Shaping a Minibinder Against an ArsR-Type Helix-Turn-Helix Protein

The surface covered by the binder consisted of helices, the loop between them and the edge of a nearby strand, and it presented a mixture of nonpolar, polar and charged groups. It belonged to an HTH arsR-type domain-containing protein from Candidatus Uhrbacteria. All structures and outcomes described here came from computation, and none was measured in an experiment.

Target sequence: MLTEKELRENRKLFNGNDAHIVSMFKALNEINRYRILCILTKNPNLSVGDIAEILNISLSLASQHIKVLTQCRLLQKVRAGKKVMSQLEQDNPFVQAIVQVIQHAQKMT

Starting binder sequence: FEEQYEALLALAAKYGVPQRFLDALEEVYQRALSSENGESKQARIAQKMQEFLNRVQEEEAKAAAKGEEFEFSEDEFENFLLDLFWILDQ

Predicted complex (target, then binder):
């Protein structure tokens, strides 16, 4: 039986950021969106067109996936002159952790 | 709408844009024709197409005035196509 103190200590594991964490997992629960993160781990800046070509999907579908990833702060836009690119949101600790998972997963094969 | 679309196809052919851009442009056309709010989206898309056509014409004229060849930007064309998809996705 857990004491009242033990119950309070366990409840400290929950925080207001939990909903955002779940939204990022939901965003990655799609093969193309996971692969976009994989691509951007190796290629720091890519356009929507570059990503569409690598994944062999339409420009429209790539754009939709990138919007989902950007809205939950897994990706961010970077502009260099006329070129608009996507990159990993490096300041996001979840992204930092996911990069480790991706790198580990690649070594498993 | 049709006038701007045809002018845009001519522009794309003139500069030899990649096939993925031609495919995207056709998708824009078909979705604009079949949209439930089609007339409103067609008007917004036509406006964006005309703005892009005008900007290219202006840049072509600037290059010609300097005796230079205009450098068509695929990056700007891609950005323009993405703006059109944004309108269609509303």
């Amino acid at each position: 039986m857990l004491t009242e103190k033990e119950l309070r200590e366990n409840r400290k594991l929950f925080n207001g950021n939990d909903a955002h964490i779940v939204s990022m997992f939901k965003a990655l629960n799609e093969i193309n969106r996971y692969r976009i993160l994989c691509i951007l781990t190796k290629n720091p800046n890519l356009s929507v067109g570059d990503i569409a070509e690598i994944l062999n999907i339409s420009l429209s579908l790539a754009s939709q996936h990138i919007k989902v990833l950007t809205q939950c702060r897994l990706l961010q836009k970077v502009r260099a002159g006329k070129k608009v690119m996507s990159q990993l949101e490096q300041d996001n600790p979840f992204v930092q952790a996911i990069v480790q998972v991706i790198q580990h997963a690649q070594k498993m094969t | 709408f049709e006038e701007q679309y045809e002018a845009l196809l001519a522009l794309a052919a003139k500069y030899g844009v990649p096939q993925r851009f031609l495919d995207a442009l056709e998708e824009v056309y078909q979705r604009a024709l079949s949209s439930e709010n089609g007339e409103s989206k067609q008007a917004r898309i036509a406006q964006k197409m005309q703005e892009f056509l005008n900007r290219v014409q202006e840049e072509e004229a600037k290059a010609a005035a300097k005796g230079e060849e205009f450098e068509f930007s695929e990056d700007e064309f891609e950005n323009f196509l993405l703006d059109l998809f944004w309108i269609l996705d509303q």

The 90-residue binder met the target with its second and fourth helices. Each trial was made on, and compared with, the best design so far, called the current lead.

Trial 1 changed glutamate 76 to leucine and asparagine 79 to tryptophan in the binder's fourth helix. Glu76 had formed a salt bridge with target Lys82, and Asn79 a hydrogen bond to that lysine's backbone. Computed binding went down sharply. No reliable complex could be modelled, perhaps because the two hydrophobic replacements gave up both polar links to the lysine.

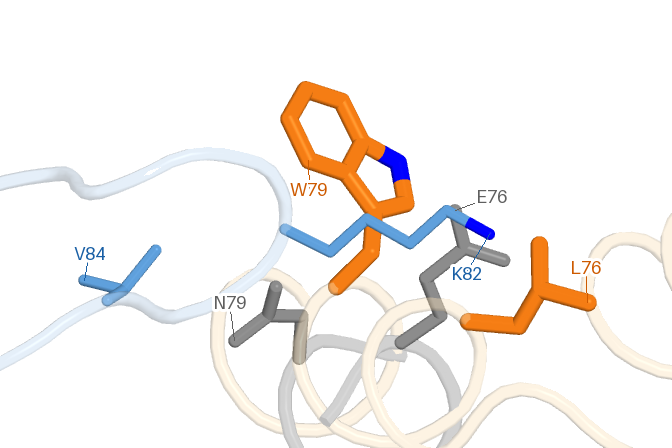
Glutamate 76 to leucine and asparagine 79 to tryptophan, overlaid on the earlier pose near target Lys82 and Val84, with old side chains gray, new ones orange and target residues blue. These views use one predicted model apiece and draw its polar contacts as dashes; a bond that most other predictions lack is treated as absent in the text.

Trial 2 combined leucine 81 to tryptophan, leucine 82 to valine and phenylalanine 85 to threonine along the same helix. Both leucines had rested against target Leu59, with Leu82 also reaching target Val48, while Phe85 lay on target Ser60. The calculation strongly disfavored the set and gave no dependable bound structure. Reshaping so much of this nonpolar face probably spoiled its fit.

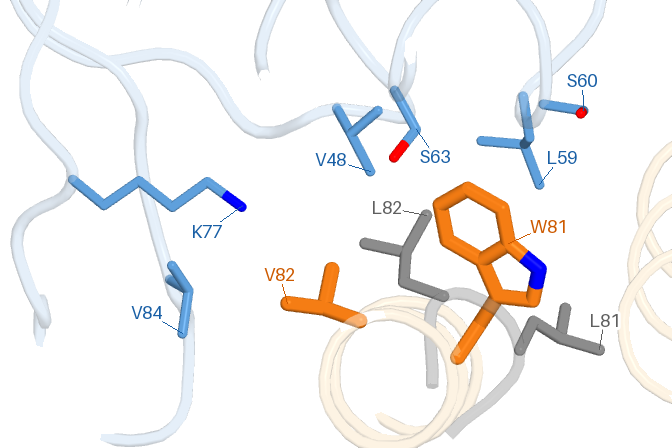
Leucine 81 to tryptophan and leucine 82 to valine, near target Val48, Leu59 and Ser60.

In trial 3, the only substitution was phenylalanine 85 to leucine, at the position facing target Ser60. It was predicted to stabilize the complex, and the variant became the current lead. Leu85 kept the serine contact and added one with target Leu59, suggesting that a branched aliphatic chain sat comfortably there.

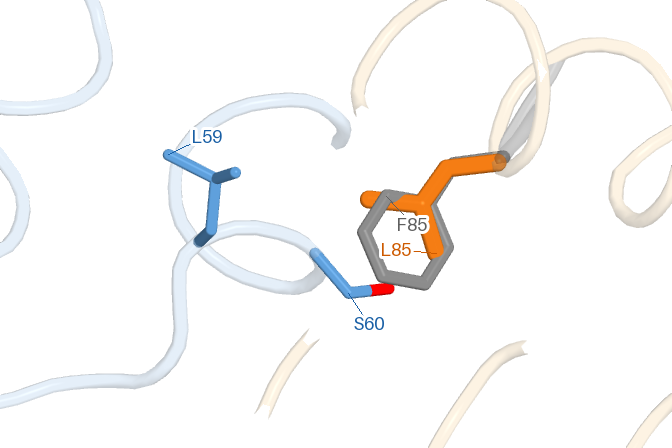
Phenylalanine 85 to leucine, beside target Leu59 and Ser60.

Trial 4 paired alanine 24 to serine, in the second helix, with glutamate 76 to leucine. Ala24 had touched target Leu59, and Glu76 had paired with target Lys82. The combination was expected to hurt badly, and the binder could not be placed with confidence. A hydroxyl against a nonpolar surface, the missing salt bridge, or both may have been responsible.

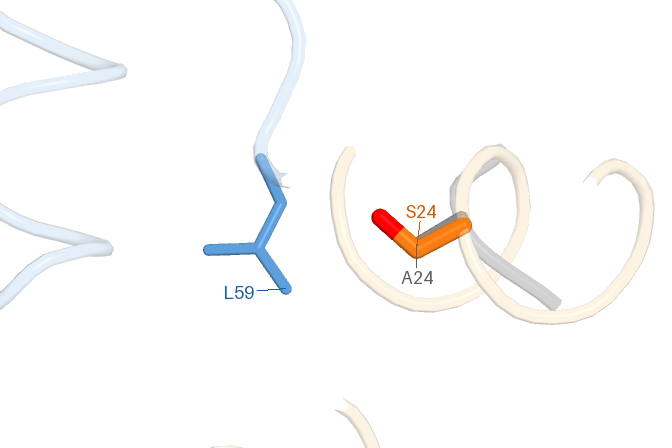
Alanine 24 to serine, beside target Leu59.

Trial 5 changed arginine 20 to valine in the second helix and aspartate 75 to tyrosine in the fourth. Arg20 had contacted target Ala52, formed a salt bridge with target Glu53 and hydrogen-bonded to the backbone of target Ile57. Asp75 had lain against target Lys82 and Lys83. Computed binding went up, and both substitutions were carried forward.

Val20 now met target Glu53 and Leu59. Tyr75 kept both lysine contacts, reached target Ser47 and hydrogen-bonded to target Lys83, while binder Glu78 gained a hydrogen bond to that serine. Together these contacts apparently outweighed the arginine's lost polar bonds.

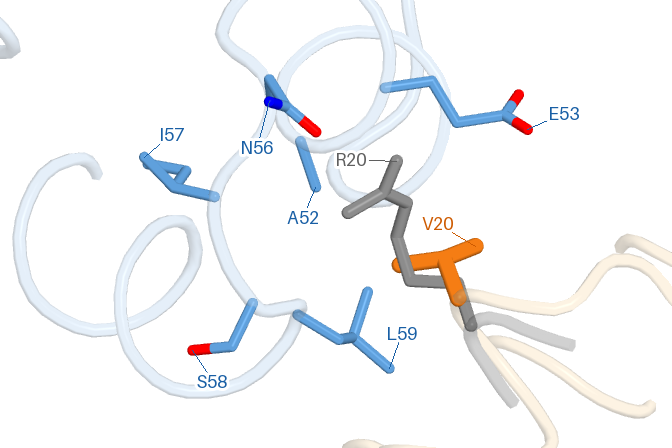
Arginine 20 to valine, near target Ala52, Glu53, Ile57 and Leu59.

Trial 6 took glutamate 76 to isoleucine and glutamate 78 to aspartate. From the fourth helix, Glu76 had paired with target Lys82, and Glu78 had hydrogen-bonded to target Ser47 and the backbone of target Val48 and Gly49. The pair was predicted to destabilize the complex greatly, leaving no trustworthy pose. Aspartate keeps the charge but is one methylene shorter, so it may have failed to reach the backbone, and isoleucine cannot form a salt bridge.

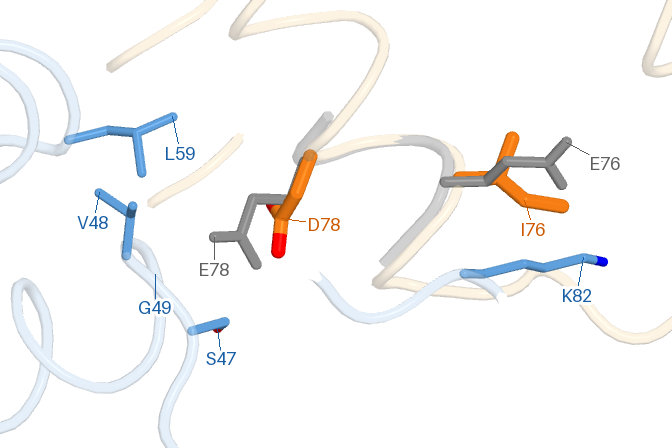
Glutamate 76 to isoleucine and glutamate 78 to aspartate, overlaid on the earlier pose near target Ser47, Val48, Gly49 and Lys82.

Trial 7 changed leucine 85 to glutamine, where the binder had covered target Leu59 and Ser60. Computed binding fell steeply. Gln85 retained only the serine contact, although binder Glu78 picked up one with target Val48. The earlier phenylalanine had also lacked the Leu59 contact, so part of the cost probably came from putting a polar amide in a nonpolar setting.

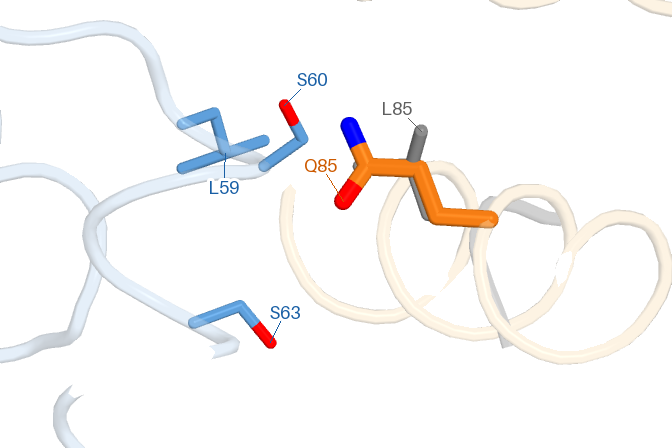
Leucine 85 to glutamine, near target Leu59, Ser60 and Ser63.

Trial 8 introduced proline 18 to lysine and serine 35 to alanine in loops, with tryptophan 86 to aspartate in the fourth helix. Pro18 had only grazed target Glu53, and the others had made no lasting contact. The calculation favored this variant, which became the current lead. Lys18 formed a salt bridge with target Glu53, and Asp86 another with target Lys67. Ala35 stayed out of the interface, while binder Phe21 settled onto target Gly49. Matching the target's charges plausibly explained the gain, though no substitution was tested alone.

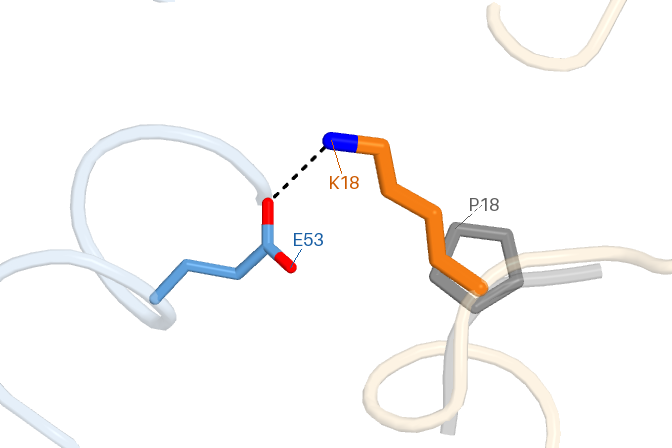
Proline 18 to lysine, beside target Glu53.

Trial 9 changed phenylalanine 21 to alanine, arginine 31 to asparagine and aspartate 86 to glutamate. In the second helix, Phe21 had covered target Gly49 and Leu59 and Arg31 had brushed target Ser60, while Asp86 had paired with target Lys67. A large drop in computed binding followed. None of the new residues held a steady contact. Binder Lys18 switched from target Glu53 to Asp50, and binder Glu27 and Glu78 lost hydrogen bonds to target Ser60 and Val48, respectively. Despite some new packing elsewhere, the interface seemed to have shifted unfavorably.

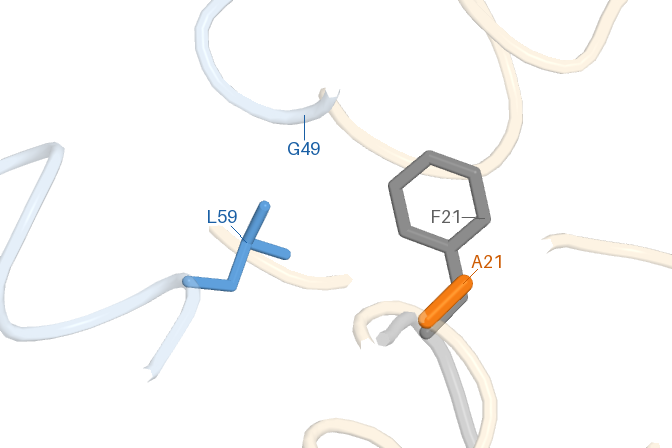
Phenylalanine 21 to alanine, near target Gly49 and Leu59.

Trial 10 brought together valine 20 to leucine, glutamate 27 to threonine and leucine 82 to tryptophan. Val20 had touched target Glu53, Glu27 had hydrogen-bonded to target Ser60, and Leu82 had sat against target Val48 and Leu59. The set was heavily disfavored by the calculation.

Leu20 spread across target Gly49, Ala52, Ser58 and Leu59. Trp82 left target Leu59, reached target Ile66, Lys77 and Val84, and hydrogen-bonded to target Ser63. However, Thr27 scarcely reached target Ser60, and binder Phe21 came off target Gly49. The larger side chains may have won their contacts at the expense of better ones.

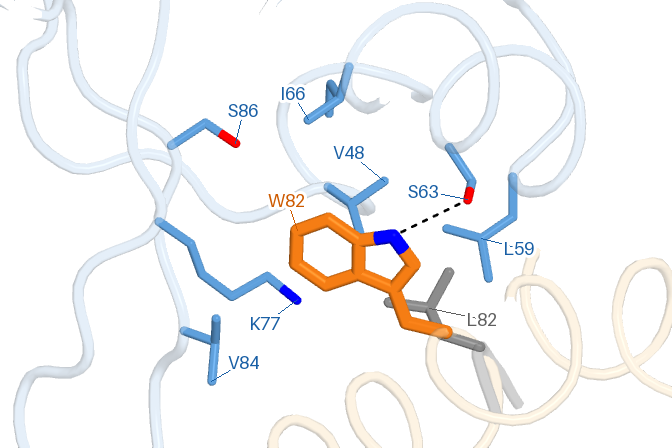
Leucine 82 to tryptophan, among target Val48, Leu59, Ser63, Ile66, Lys77 and Val84.

Trial 11 returned leucine 85 to phenylalanine, opposite target Leu59 and Ser60. Computed binding was essentially unchanged, and the current lead kept its leucine. Phe85 touched only the serine, and binder Phe21 lost contact with target Gly49. The advantage of leucine in trial 3 thus appeared to depend on the surrounding sequence, for reasons the contacts did not reveal.

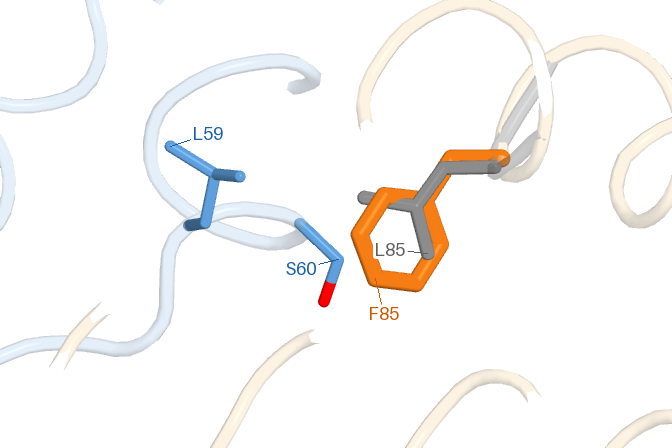
Leucine 85 to phenylalanine, beside target Leu59 and Ser60.

In trial 12, the substitutions were leucine 82 to tyrosine and aspartate 86 to glutamate. Leu82 had contacted target Val48 and Leu59, and Asp86 had paired with target Lys67. Together they were expected to hurt considerably. Glu86 preserved the salt bridge, but Tyr82 left both nonpolar partners for target Ser63 and Lys67. Lost hydrophobic packing was therefore the likelier cause, although it was not isolated.

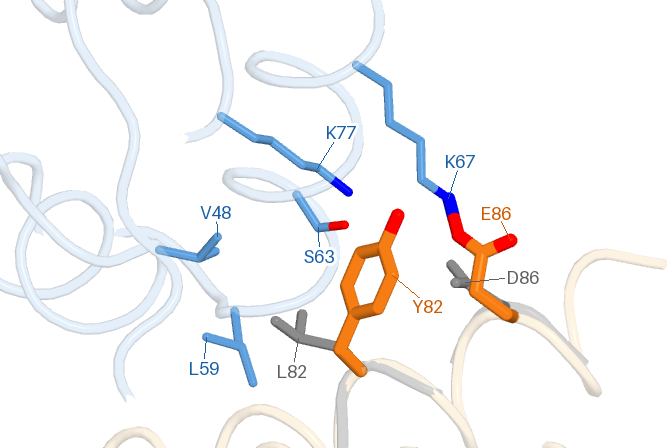
Leucine 82 to tyrosine and aspartate 86 to glutamate, near target Val48, Leu59, Ser63 and Lys67.

Trial 13 changed only glutamate 78 to lysine, replacing the side chain bonded to target Ser47 and the backbone of target Val48 and Gly49. This was predicted to destabilize the complex severely, and no convincing pose emerged. Backbone NH groups at the start of a helix are good partners for a carboxylate, and a positively charged lysine presumably could not satisfy them.

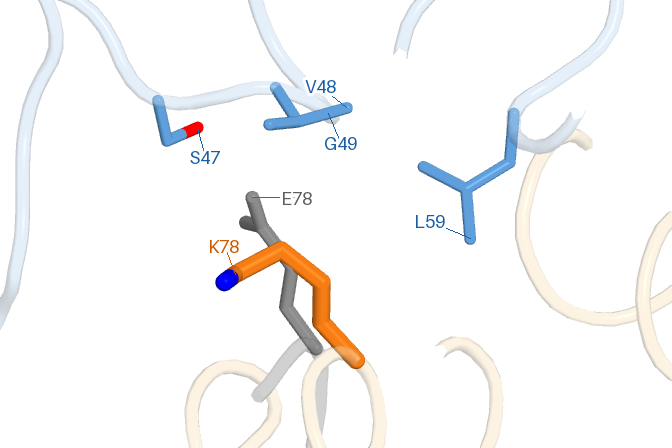
Glutamate 78 to lysine, near target Ser47, Val48 and Gly49.

Trial 14 combined phenylalanine 21 to glutamate, glutamate 78 to aspartate and leucine 85 to arginine. Phe21 and Leu85 had both leaned on target Leu59, while Glu78 had bonded to target Ser47, Val48 and Gly49. Computed binding went far down, and the bound arrangement was uncertain. New charges around a nonpolar residue and a shortened acid could each have contributed.

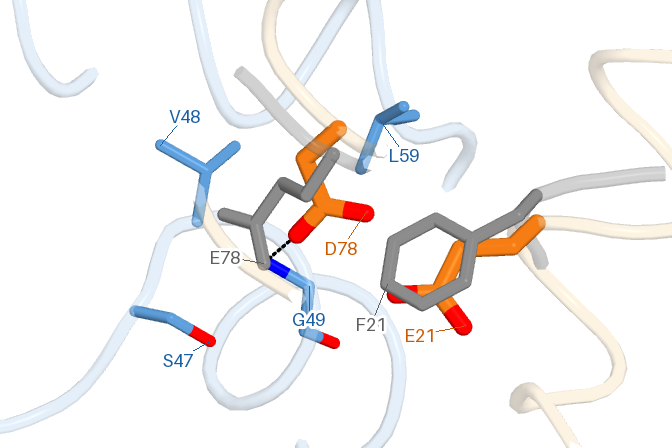
Phenylalanine 21 to glutamate and glutamate 78 to aspartate, near target Ser47, Val48, Gly49 and Leu59.

Trial 15 changed lysine 66 to alanine and tyrosine 75 to aspartate. Lys66, in the binder's third helix, had no regular target partner, and Tyr75 by then touched only target Lys83. The calculation showed no clear preference, so neither was kept. Asp75 contacted target Lys82 and formed a salt bridge with target Lys83. That may have offset the loss of binder Glu78's bond to target Ser47 and binder Phe21's contact with target Gly49.

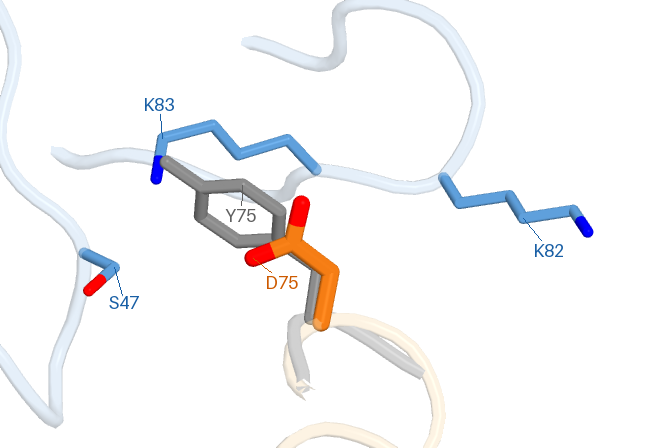
Tyrosine 75 to aspartate, near target Ser47, Lys82 and Lys83.

Trial 16 took glutamate 76 to valine, glutamate 78 to methionine and leucine 81 to phenylalanine. On the target, the original residues had engaged Lys82, the segment from Ser47 to Gly49, and Leu59, respectively. The calculation strongly disfavored the variant and could not position it reliably. Removing both carboxylates probably stripped away polar anchors, and the effect of the larger ring could not be separated.

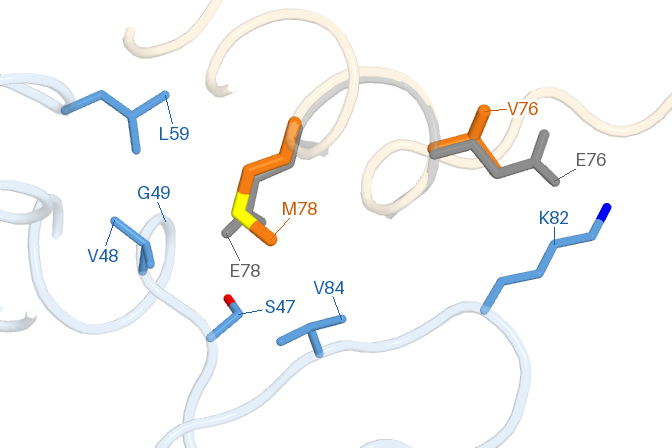
Glutamate 76 to valine and glutamate 78 to methionine, near target Ser47, Val48, Gly49 and Lys82.

Trial 17 changed valine 20 to isoleucine, phenylalanine 21 to leucine and valine 28 to isoleucine, all in the second helix. Val20 had touched target Glu53, Phe21 had covered target Gly49 and Leu59, and Val28 had made no steady contact. The set was expected neither to help nor to hurt appreciably, and the current lead stood. Ile20 added target Ala52, Leu21 only skimmed target Leu59, and Ile28 remained uninvolved. Binder Leu81 lost target Leu59, but binder Glu78 moved against it and binder Tyr75 hydrogen-bonded to target Lys83, so gains and losses may have cancelled.

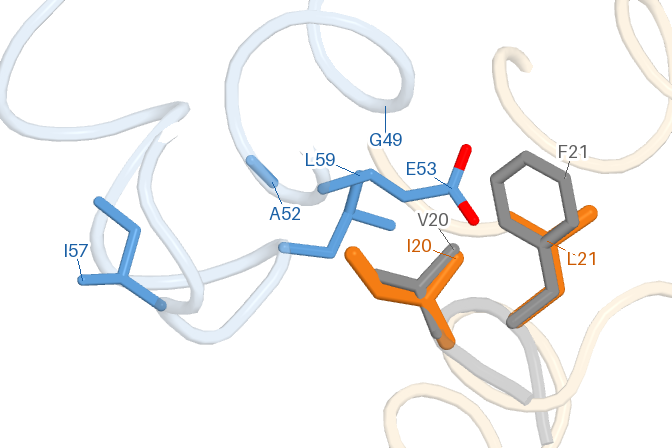
Valine 20 to isoleucine and phenylalanine 21 to leucine, near target Gly49, Ala52, Glu53 and Leu59.

The best design overall was the one from trial 8, carrying Lys18, Val20, Ala35, Tyr75, Leu85 and Asp86. Its computed binding was far above that of the starting binder, and its interface was predicted with confidence.

Final binder sequence: FEEQYEALLALAAKYGVKQVFLDALEEVYQRALSAENGESKQARIAQKMQEFLNRVQEEEAKAAAKGEEFEFSEYEFENFLLDLLDILDQ

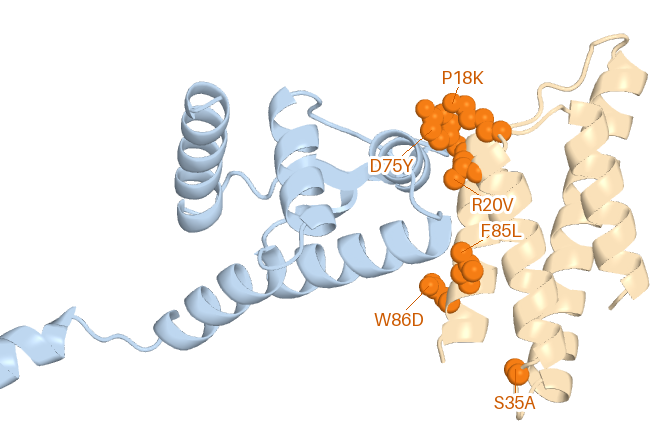
The whole final complex, with the target pale blue, the binder pale orange and side chains that differ from the start shown as orange spheres.

The predictions favored a binder that surrounded target Leu59 with nonpolar side chains, here Phe21, Ala24, Leu81, Leu82 and Leu85, with Leu82 also covering target Val48. They favored glutamate at binder position 78, bonded to target Ser47 and the adjoining backbone. Around this center, the preferred design paired binder Lys18, Glu76 and Asp86 with target Glu53, Lys82 and Lys67, respectively, and hydrogen-bonded binder Glu27 to target Ser60 and binder Asn79 to the backbone of target Lys82. There was room in the binder for valine or isoleucine at 20, phenylalanine or leucine at 21 and 85, and tyrosine or aspartate at 75.

The clearest things to avoid, according to the predictions, were lysine at binder position 78 and glutamine at 85, each tested alone. Shortening Glu78, making position 76 hydrophobic, placing large aromatics at 81 or 82, and putting alanine or glutamate at 21 were also disfavored, though only in combination with other substitutions.